Student: The target is a DUF559 domain-containing protein from an unclassified Arthrobacter.

Target sequence: MLTRHPKLKGIVKARQALELIRPGSDSAPETFLRLALTAAGLPEPELQVRVVPGDPHSPAADLGYRKQRVAIQYDGGHHLTREQQSRDNRRDESFNAAGWRYFKFNADDLAGDFRGAVQRVRAALRTL

Starting binder: PPLTVEELRERVERAERALLRAYFALKRAGGKDPEVVEAFNEAGDRLSRLKRRLEEAERRAAQ

Co-folded model of the target and the binder:
């Protein structure tokens, strides 16, 4: 696992992520997370994965692996209104109820180049 | 009038440098400073929007 090039300068990873930021479709944190997953050798994740495929009202996560039922969300918020917290909780509950493992990561994880996040997702994808 | 492909490329390059600066500021803050995190998010959103506009302009120029 290559989280463990901790001495690799972050500028190389950041420049790579800039090239992968898609026009109008990804946030920068999501792009950095997607890059971290693929650079660690994990499969390319699906974007905007829904609990119920094809249902525009279904909860969706930023990234995911449908075959393994792993959903991944980047949470950029620092304070949530009561309303936002309730919507957030409902999304979490929906994925969990459908048998998905649901991960949320934030700026703390981004500041560490998602090293811990990659390990947790890798472990989840290797479920027997 | 709409920006030219060349003008959009220049804006994309500037936005890329701004995002790099914001990224390193975020790392220095350990992801803990809300203003730094927000600035990183805003820089990323701006870059993504400019890339869309550049892609659209390139398609028009190729027709």

Tutor: Every structure and every effect on binding here is predicted by computation, not measured.

Student: What would you expect L20N/L26N/R52M to do to the strength of binding?

Tutor: Probably weaken it greatly, with no reliable bound arrangement predicted. In the starting binder, L20 and L26 on the first helix lie against the target's A14, R15 and L18, and its L110 and A111, respectively. R52, on the second helix, rests on target P23. Polar asparagines likely suit those largely greasy patches poorly, but the three mutations share the blame.

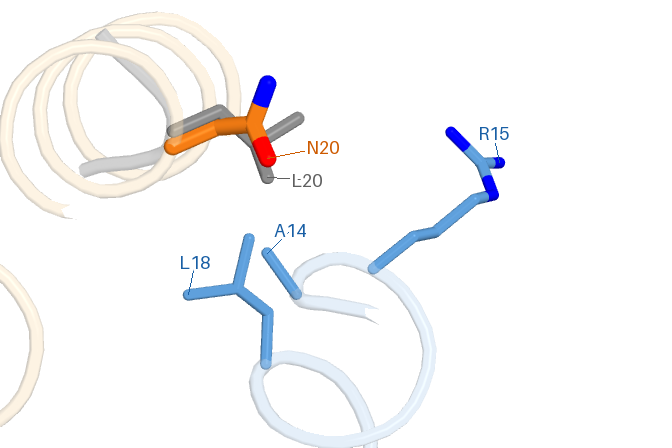
Binder mutation L20N beside target A14, R15 and L18, with the old side chain gray, the new one orange and target residues blue. Throughout, dashed lines are the polar contacts of just the one model drawn; the text follows the consensus of the predictions, so the two can differ.

Student: If we swap in V37S, does the binder hold on any differently?

Tutor: Yes, it is predicted to hold on better, and this mutant becomes the current lead. Valine on the second helix sat against target A107, which the smaller, polar serine only grazes. The contacts don't explain the gain.

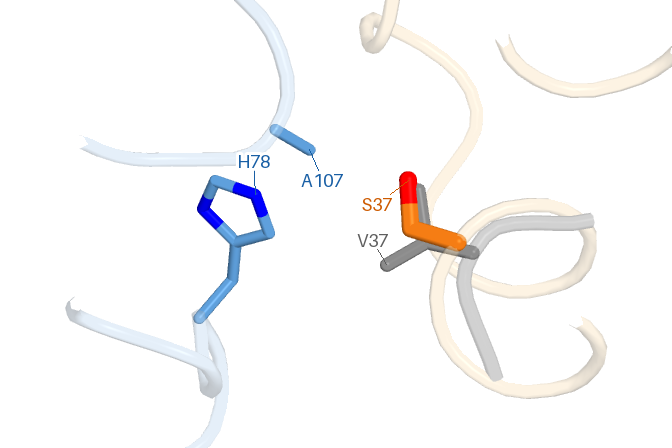
V37S with target H78 and A107.

Student: Choose one label for L20Y: beneficial, detrimental or neutral.

Tutor: Detrimental, by prediction. In the current lead, the binder's leucine touches target A14 and L18, while tyrosine keeps only A14. Its broad, rigid ring may fit this patch less well than an aliphatic chain.

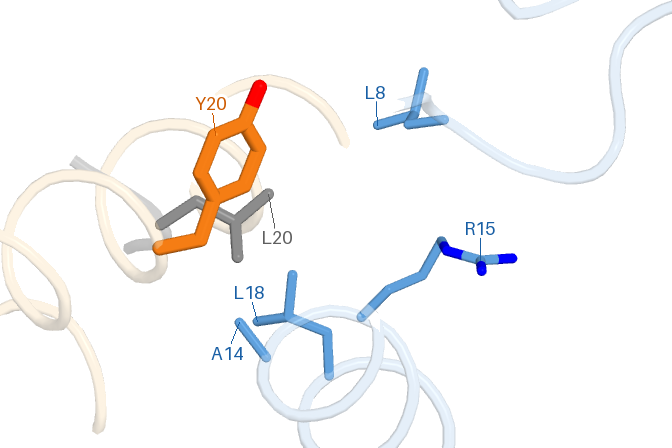
L20Y with target L8, A14, R15 and L18.

Student: What does L47M do to affinity?

Tutor: It lowers the predicted affinity. This second-helix leucine only brushes target L18 and I21, whereas methionine settles against both, and binder L20 gains contact with target R15. The added contacts don't account for the decline, a reminder that touching more is no guarantee of improvement.

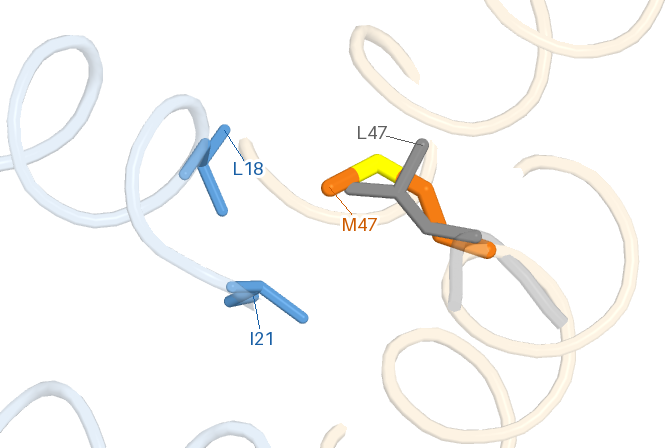
L47M with target L18 and I21.

Student: Weaker or stronger: the binder with L26A?

Tutor: Much weaker in the prediction, with no dependable docking. The leucine covers target L110 and A111, and alanine's lone methyl group probably cannot reach far enough to replace it. As a single mutation, this shows how heavily the modelled interface relies on that side chain.

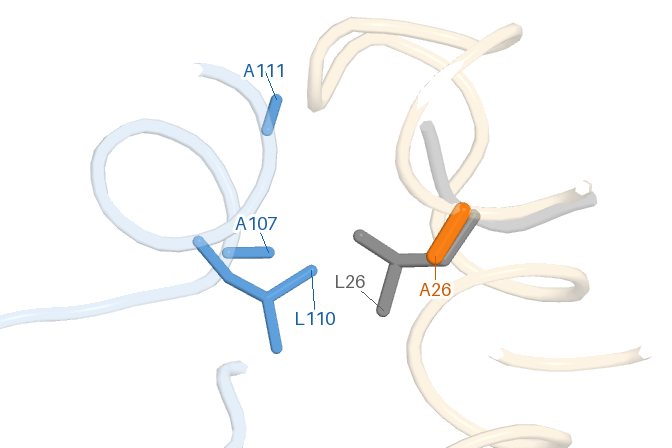
L26A with target A107, L110 and A111.

Student: True or false: relative to the current lead, E16Q/L26F/K51N would favor binding.

Tutor: False; it is predicted to disfavor binding sharply, leaving no trustworthy complex. Binder E16 lay against target L18, and L26 against target L110 and A111. Binder K51 hydrogen-bonded to the target backbone at L18 and I21 while leaning on P23. Phenylalanine could be too bulky or asparagine too short, but this mutant cannot separate the causes.

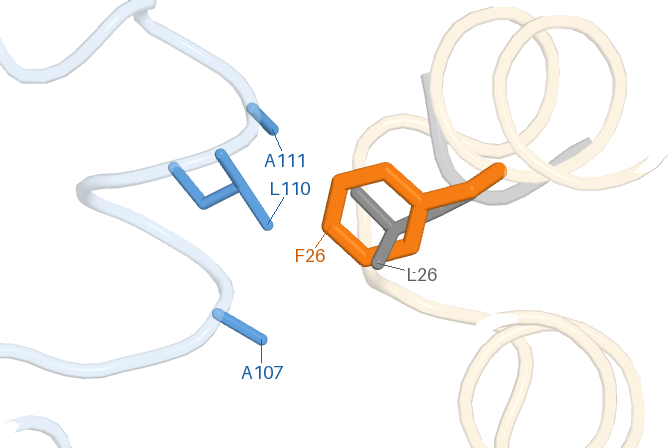
L26F with target A107, L110 and A111.

Student: What do you expect from Y23E?

Tutor: Probably far weaker binding, and the placement of the binder becomes uncertain. This first-helix tyrosine does two jobs, nestling against target A14 and F32 and hydrogen-bonding to target D113. Glutamate removes the ring and would bring a negative charge toward that aspartate, so it likely undermines both.

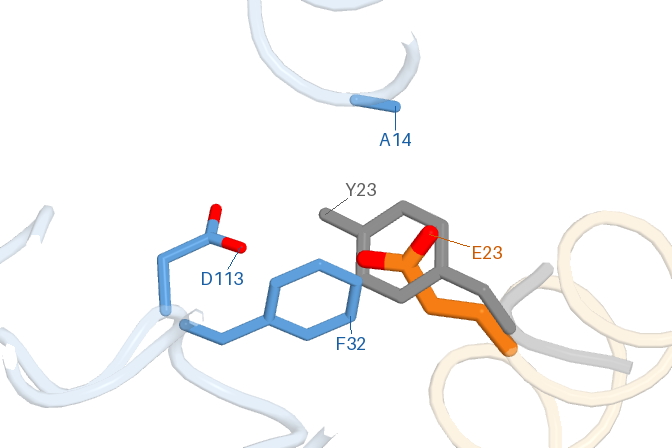
Y23E with target A14, F32 and D113.

Student: Does the binder hold on any differently with N41Y?

Tutor: Yes, it is predicted to lose its hold badly, with no convincing bound structure. The second-helix asparagine only skims target P29 and G76. Light contact need not mean spare room, and a large ring may crowd the target here.

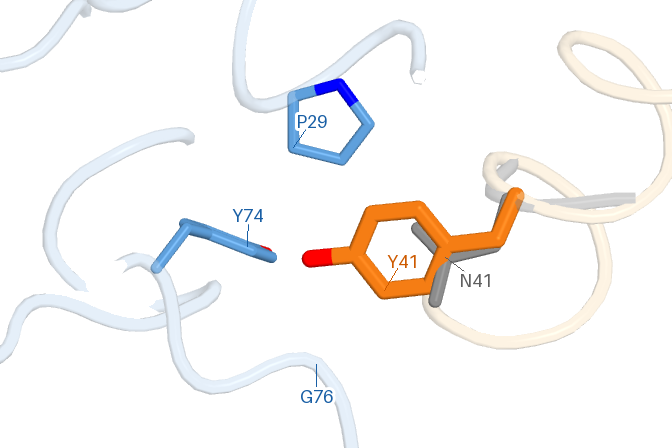
N41Y overlaid on the earlier design's pose, with target P29, Y74 and G76.

Student: Is S48Q beneficial, detrimental or neutral?

Tutor: Beneficial in the prediction, so it joins V37S in the current lead. From the second helix, serine hydrogen-bonded to a target loop through the backbone of R22, G24 and S25. Glutamine gives up the G24 bonds, but bonds to the backbone of target R22 and D26, bonds to S25, and lies against I21. Its longer reach, and an amide that both donates and accepts hydrogen bonds, plausibly suit this loop.

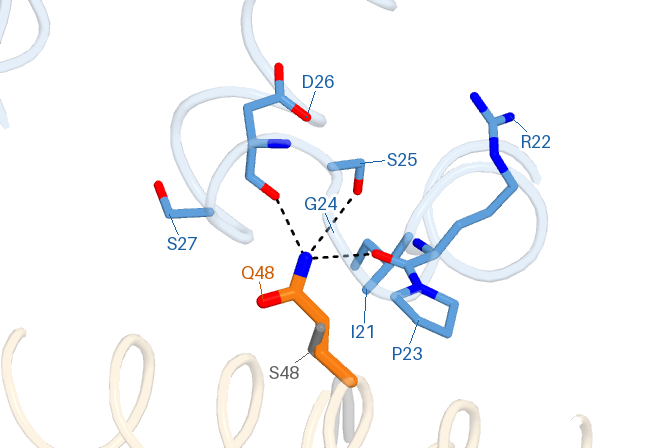
S48Q with the target stretch from I21 to S27.

Student: What happens to affinity with K51E?

Tutor: Predicted affinity falls steeply, and no clear binding mode remains. Lysine donated hydrogen bonds to the target backbone at L18 and I21 and rested on P23. Glutamate cannot donate those bonds, and its negative charge facing the carbonyl oxygens may be the greater problem.

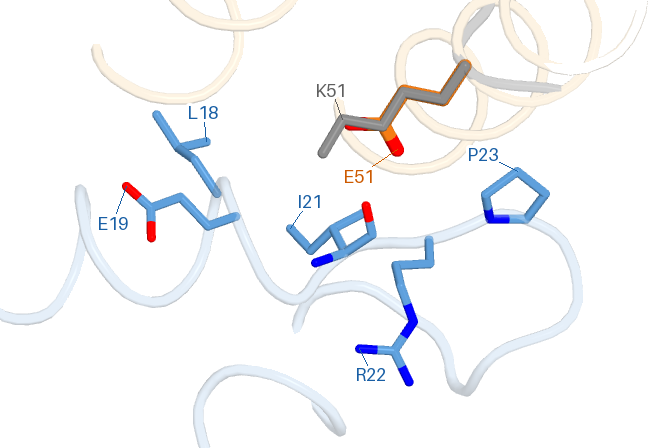
K51E overlaid on the earlier design's pose, with target L18, E19, I21, R22 and P23.

Student: Weaker or stronger with L20M/F24R/E55R?

Tutor: Weaker, as modelled, and the binder shifts. Its residue 20 leaves target A14, R15 and L18 for the target's own L20. Binder F24 touched target I11, whereas the arginine sits near target K13, where like charges may repel. At binder position 55, glutamate rested on target P23, but arginine merely skirts P23 and G24.

Elsewhere, binder E16 trades target L18 for A17 and L20, and binder V12 gains target I21. Binder L19 and Y23 lose target L18 and A14, respectively. The charge clash is a suspect, though it is not isolated.

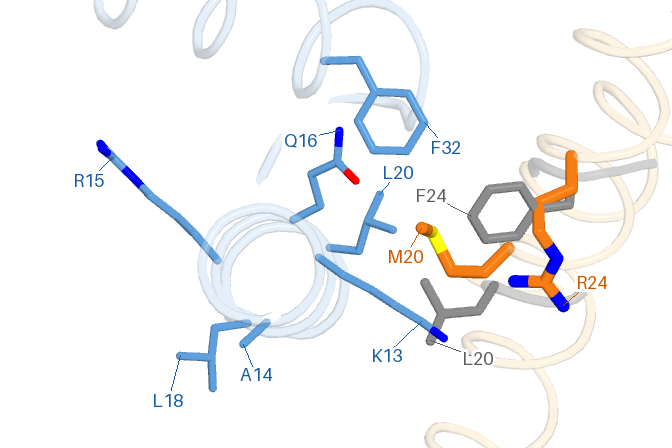
L20M and F24R with target residues including K13, A14, R15, L18 and L20.

Student: True or false: L20M alone would favor binding.

Tutor: False; predicted binding is about the same, so the current lead stays. Methionine keeps target A14 and L18 and exchanges R15 for I11. One flexible, greasy chain seems able to stand in for another, which suggests L20M by itself did not cause the previous decline.

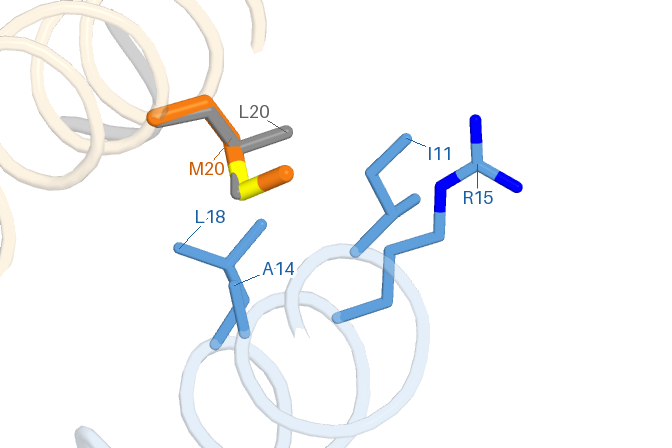
L20M with target I11, A14, R15 and L18.

Student: What would you expect of L20M/K51A/E55R?

Tutor: Probably stronger binding, and all three mutations enter the current lead. Alanine at 51 gives up lysine's backbone bonds and simply sits against target I21. Arginine at 55 keeps glutamate's contact with target P23 and adds a hydrogen bond to the backbone of I21, apparently taking over part of lysine's job.

The binder also shifts, leaving its M20 just brushing target Q16. Binder L47 and Q48 gain target L20, and binder E16 moves from target L18 to A17. Binder L19 loses target L18, and Y23 loses target A14. Since L20M alone was neutral, the other two may work as a pair, but neither can be credited individually.

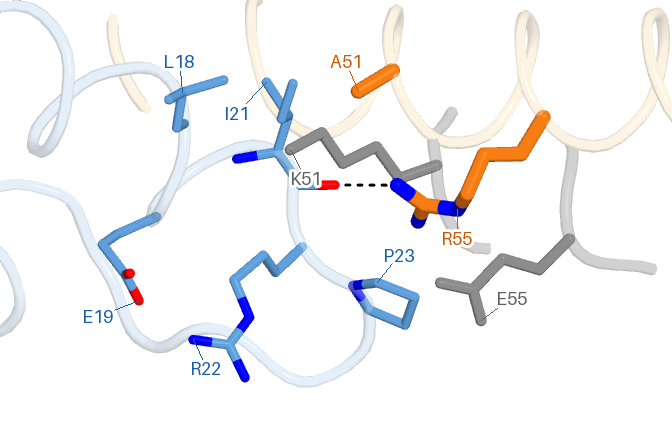
K51A and E55R with target L18, E19, I21, R22 and P23.

Student: If we swap in L19V/F24D/S37M, does the hold change?

Tutor: Yes, the predicted hold is far poorer, with no settled position on the target. In the current lead, binder L19 lightly touches target L20 and A28, S37 grazes target A107, and F24 has no consistent partner. Such faint contacts don't explain so large a loss. Valine and aspartate both favor helices less than the residues they replace, so the first helix might suffer.

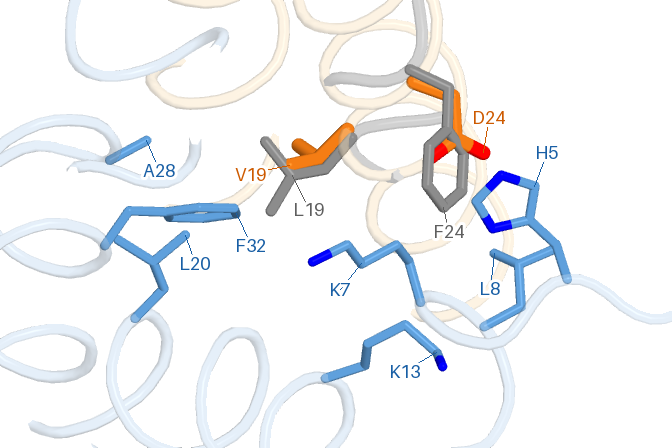
L19V and F24D overlaid on the earlier design's pose, with target residues including K13, L20, A28 and F32.

Student: Which label fits Y23F/N41K/R55F?

Tutor: Strongly detrimental, by prediction, and no credible complex emerges. Y23F keeps a ring for target F32 but removes the hydroxyl that bonds to target D113. R55F removes the side chain that bonds to the target's I21 backbone and rests on P23. N41K lengthens a residue that only skimmed target P29. Any of these could be responsible.

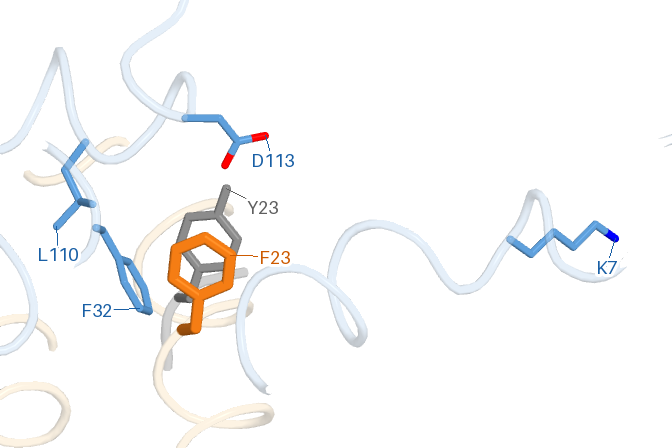
Y23F with target K7, F32, L110 and D113.

Student: What does M20S/K27V/Q48N do to affinity?

Tutor: It lowers predicted affinity severely, and the docking becomes unreliable. Binder M20 had little contact beyond brushing target Q16. But K27, on the first helix, lay against target A111 and formed a salt bridge with D113, which valine cannot do. Binder Q48 touched target L20 and bonded to S25 and the D26 backbone, and the shorter asparagine may not reach. The individual costs are unknown.

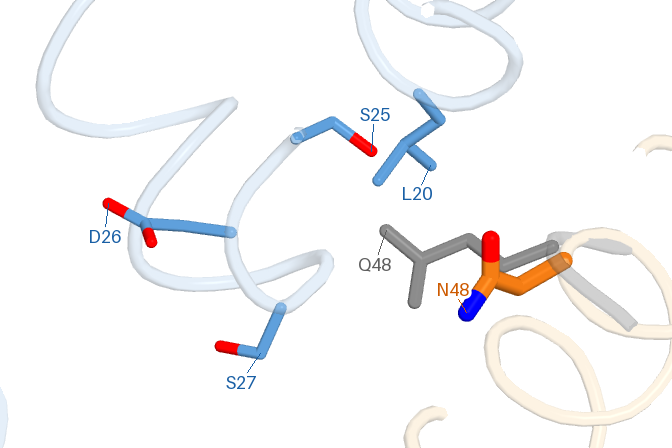
Q48N overlaid on the earlier design's pose, with target L20, S25, D26 and S27.

Student: Weaker or stronger with E16K/L26F/A51R?

Tutor: Predicted to be much weaker, without a well-defined complex. The mutations reverse a charge beside target A17, put a ring where leucine met target L110 and A111, and replace the small alanine against target I21 with a long arginine. Both mutants containing L26F fare badly, which hints at crowding, though each carries other changes.

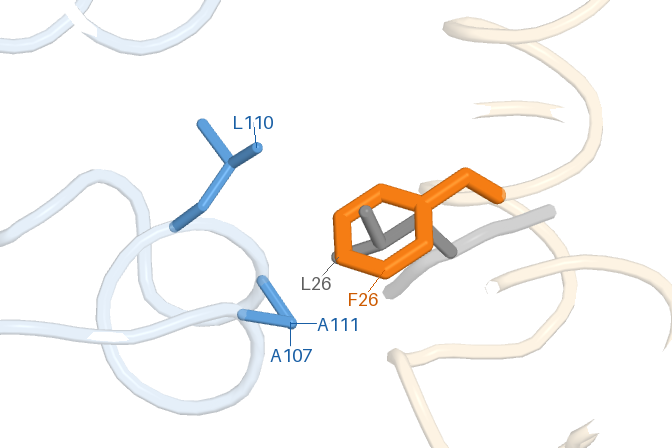
L26F with target A107, L110 and A111.

Student: True or false: K27F would favor binding.

Tutor: False; it is expected to disfavor binding heavily, with no reliable placement. Phenylalanine might still cover target A111, but it cannot replace lysine's salt bridge to target D113. With no other mutation present, this suggests the position needs a slender, positively charged side chain.

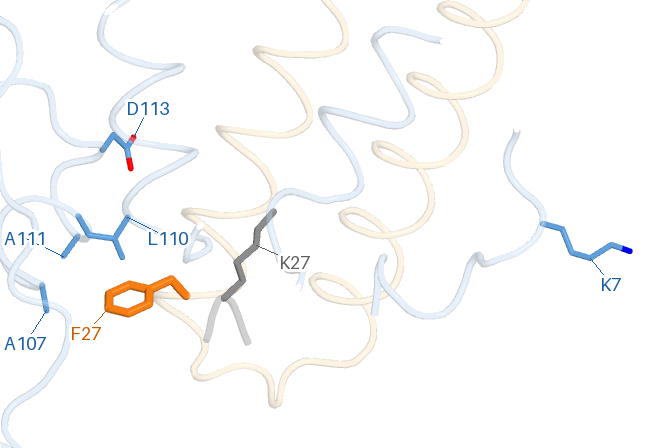
K27F with target K7, A107, L110, A111 and D113.

Student: Which design is best overall?

Tutor: The current lead, carrying L20M/V37S/S48Q/K51A/E55R. Its predicted binding is far better than the starting binder's, and its interface is modelled with confidence.

Final binder: PPLTVEELRERVERAERALMRAYFALKRAGGKDPEVSEAFNEAGDRLQRLARRLREAERRAAQ

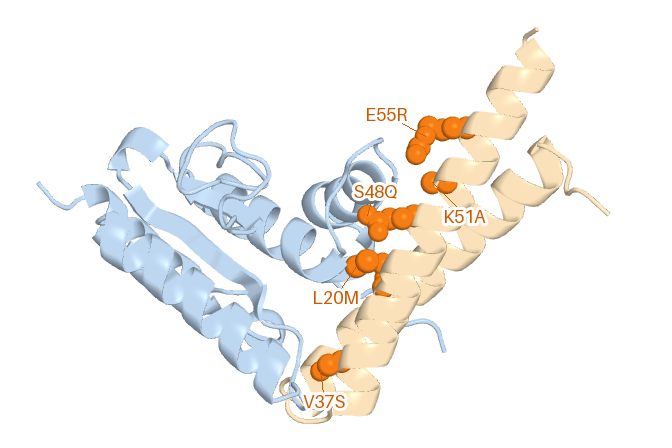
The final complex, with the target pale blue, the binder pale orange and side chains that differ from the start as orange spheres.

Student: What does this target want from a binder?

Tutor: On the binder's first helix, the predictions favor tyrosine at 23 to meet target F32 and D113, leucine at 26 over target L110 and A111, and lysine at 27 to pair with D113. Binder F40 against target A28, P29, F32 and L110, and binder K32 paired with target D108, appear in both the starting and final interfaces, though neither was varied.

On the second helix, they favor serine over valine at 37, leucine at 47 beside target L20 and I21, and glutamine at 48 bonding to the target loop at S25 and D26. They also favor a hydrogen-bond donor for the target's I21 backbone, best supplied here by arginine at 55 alongside alanine at 51.

The predictions argue against negative charge at binder positions 23 or 51, shrinking L26, and aromatic rings at 20, 27 or 41.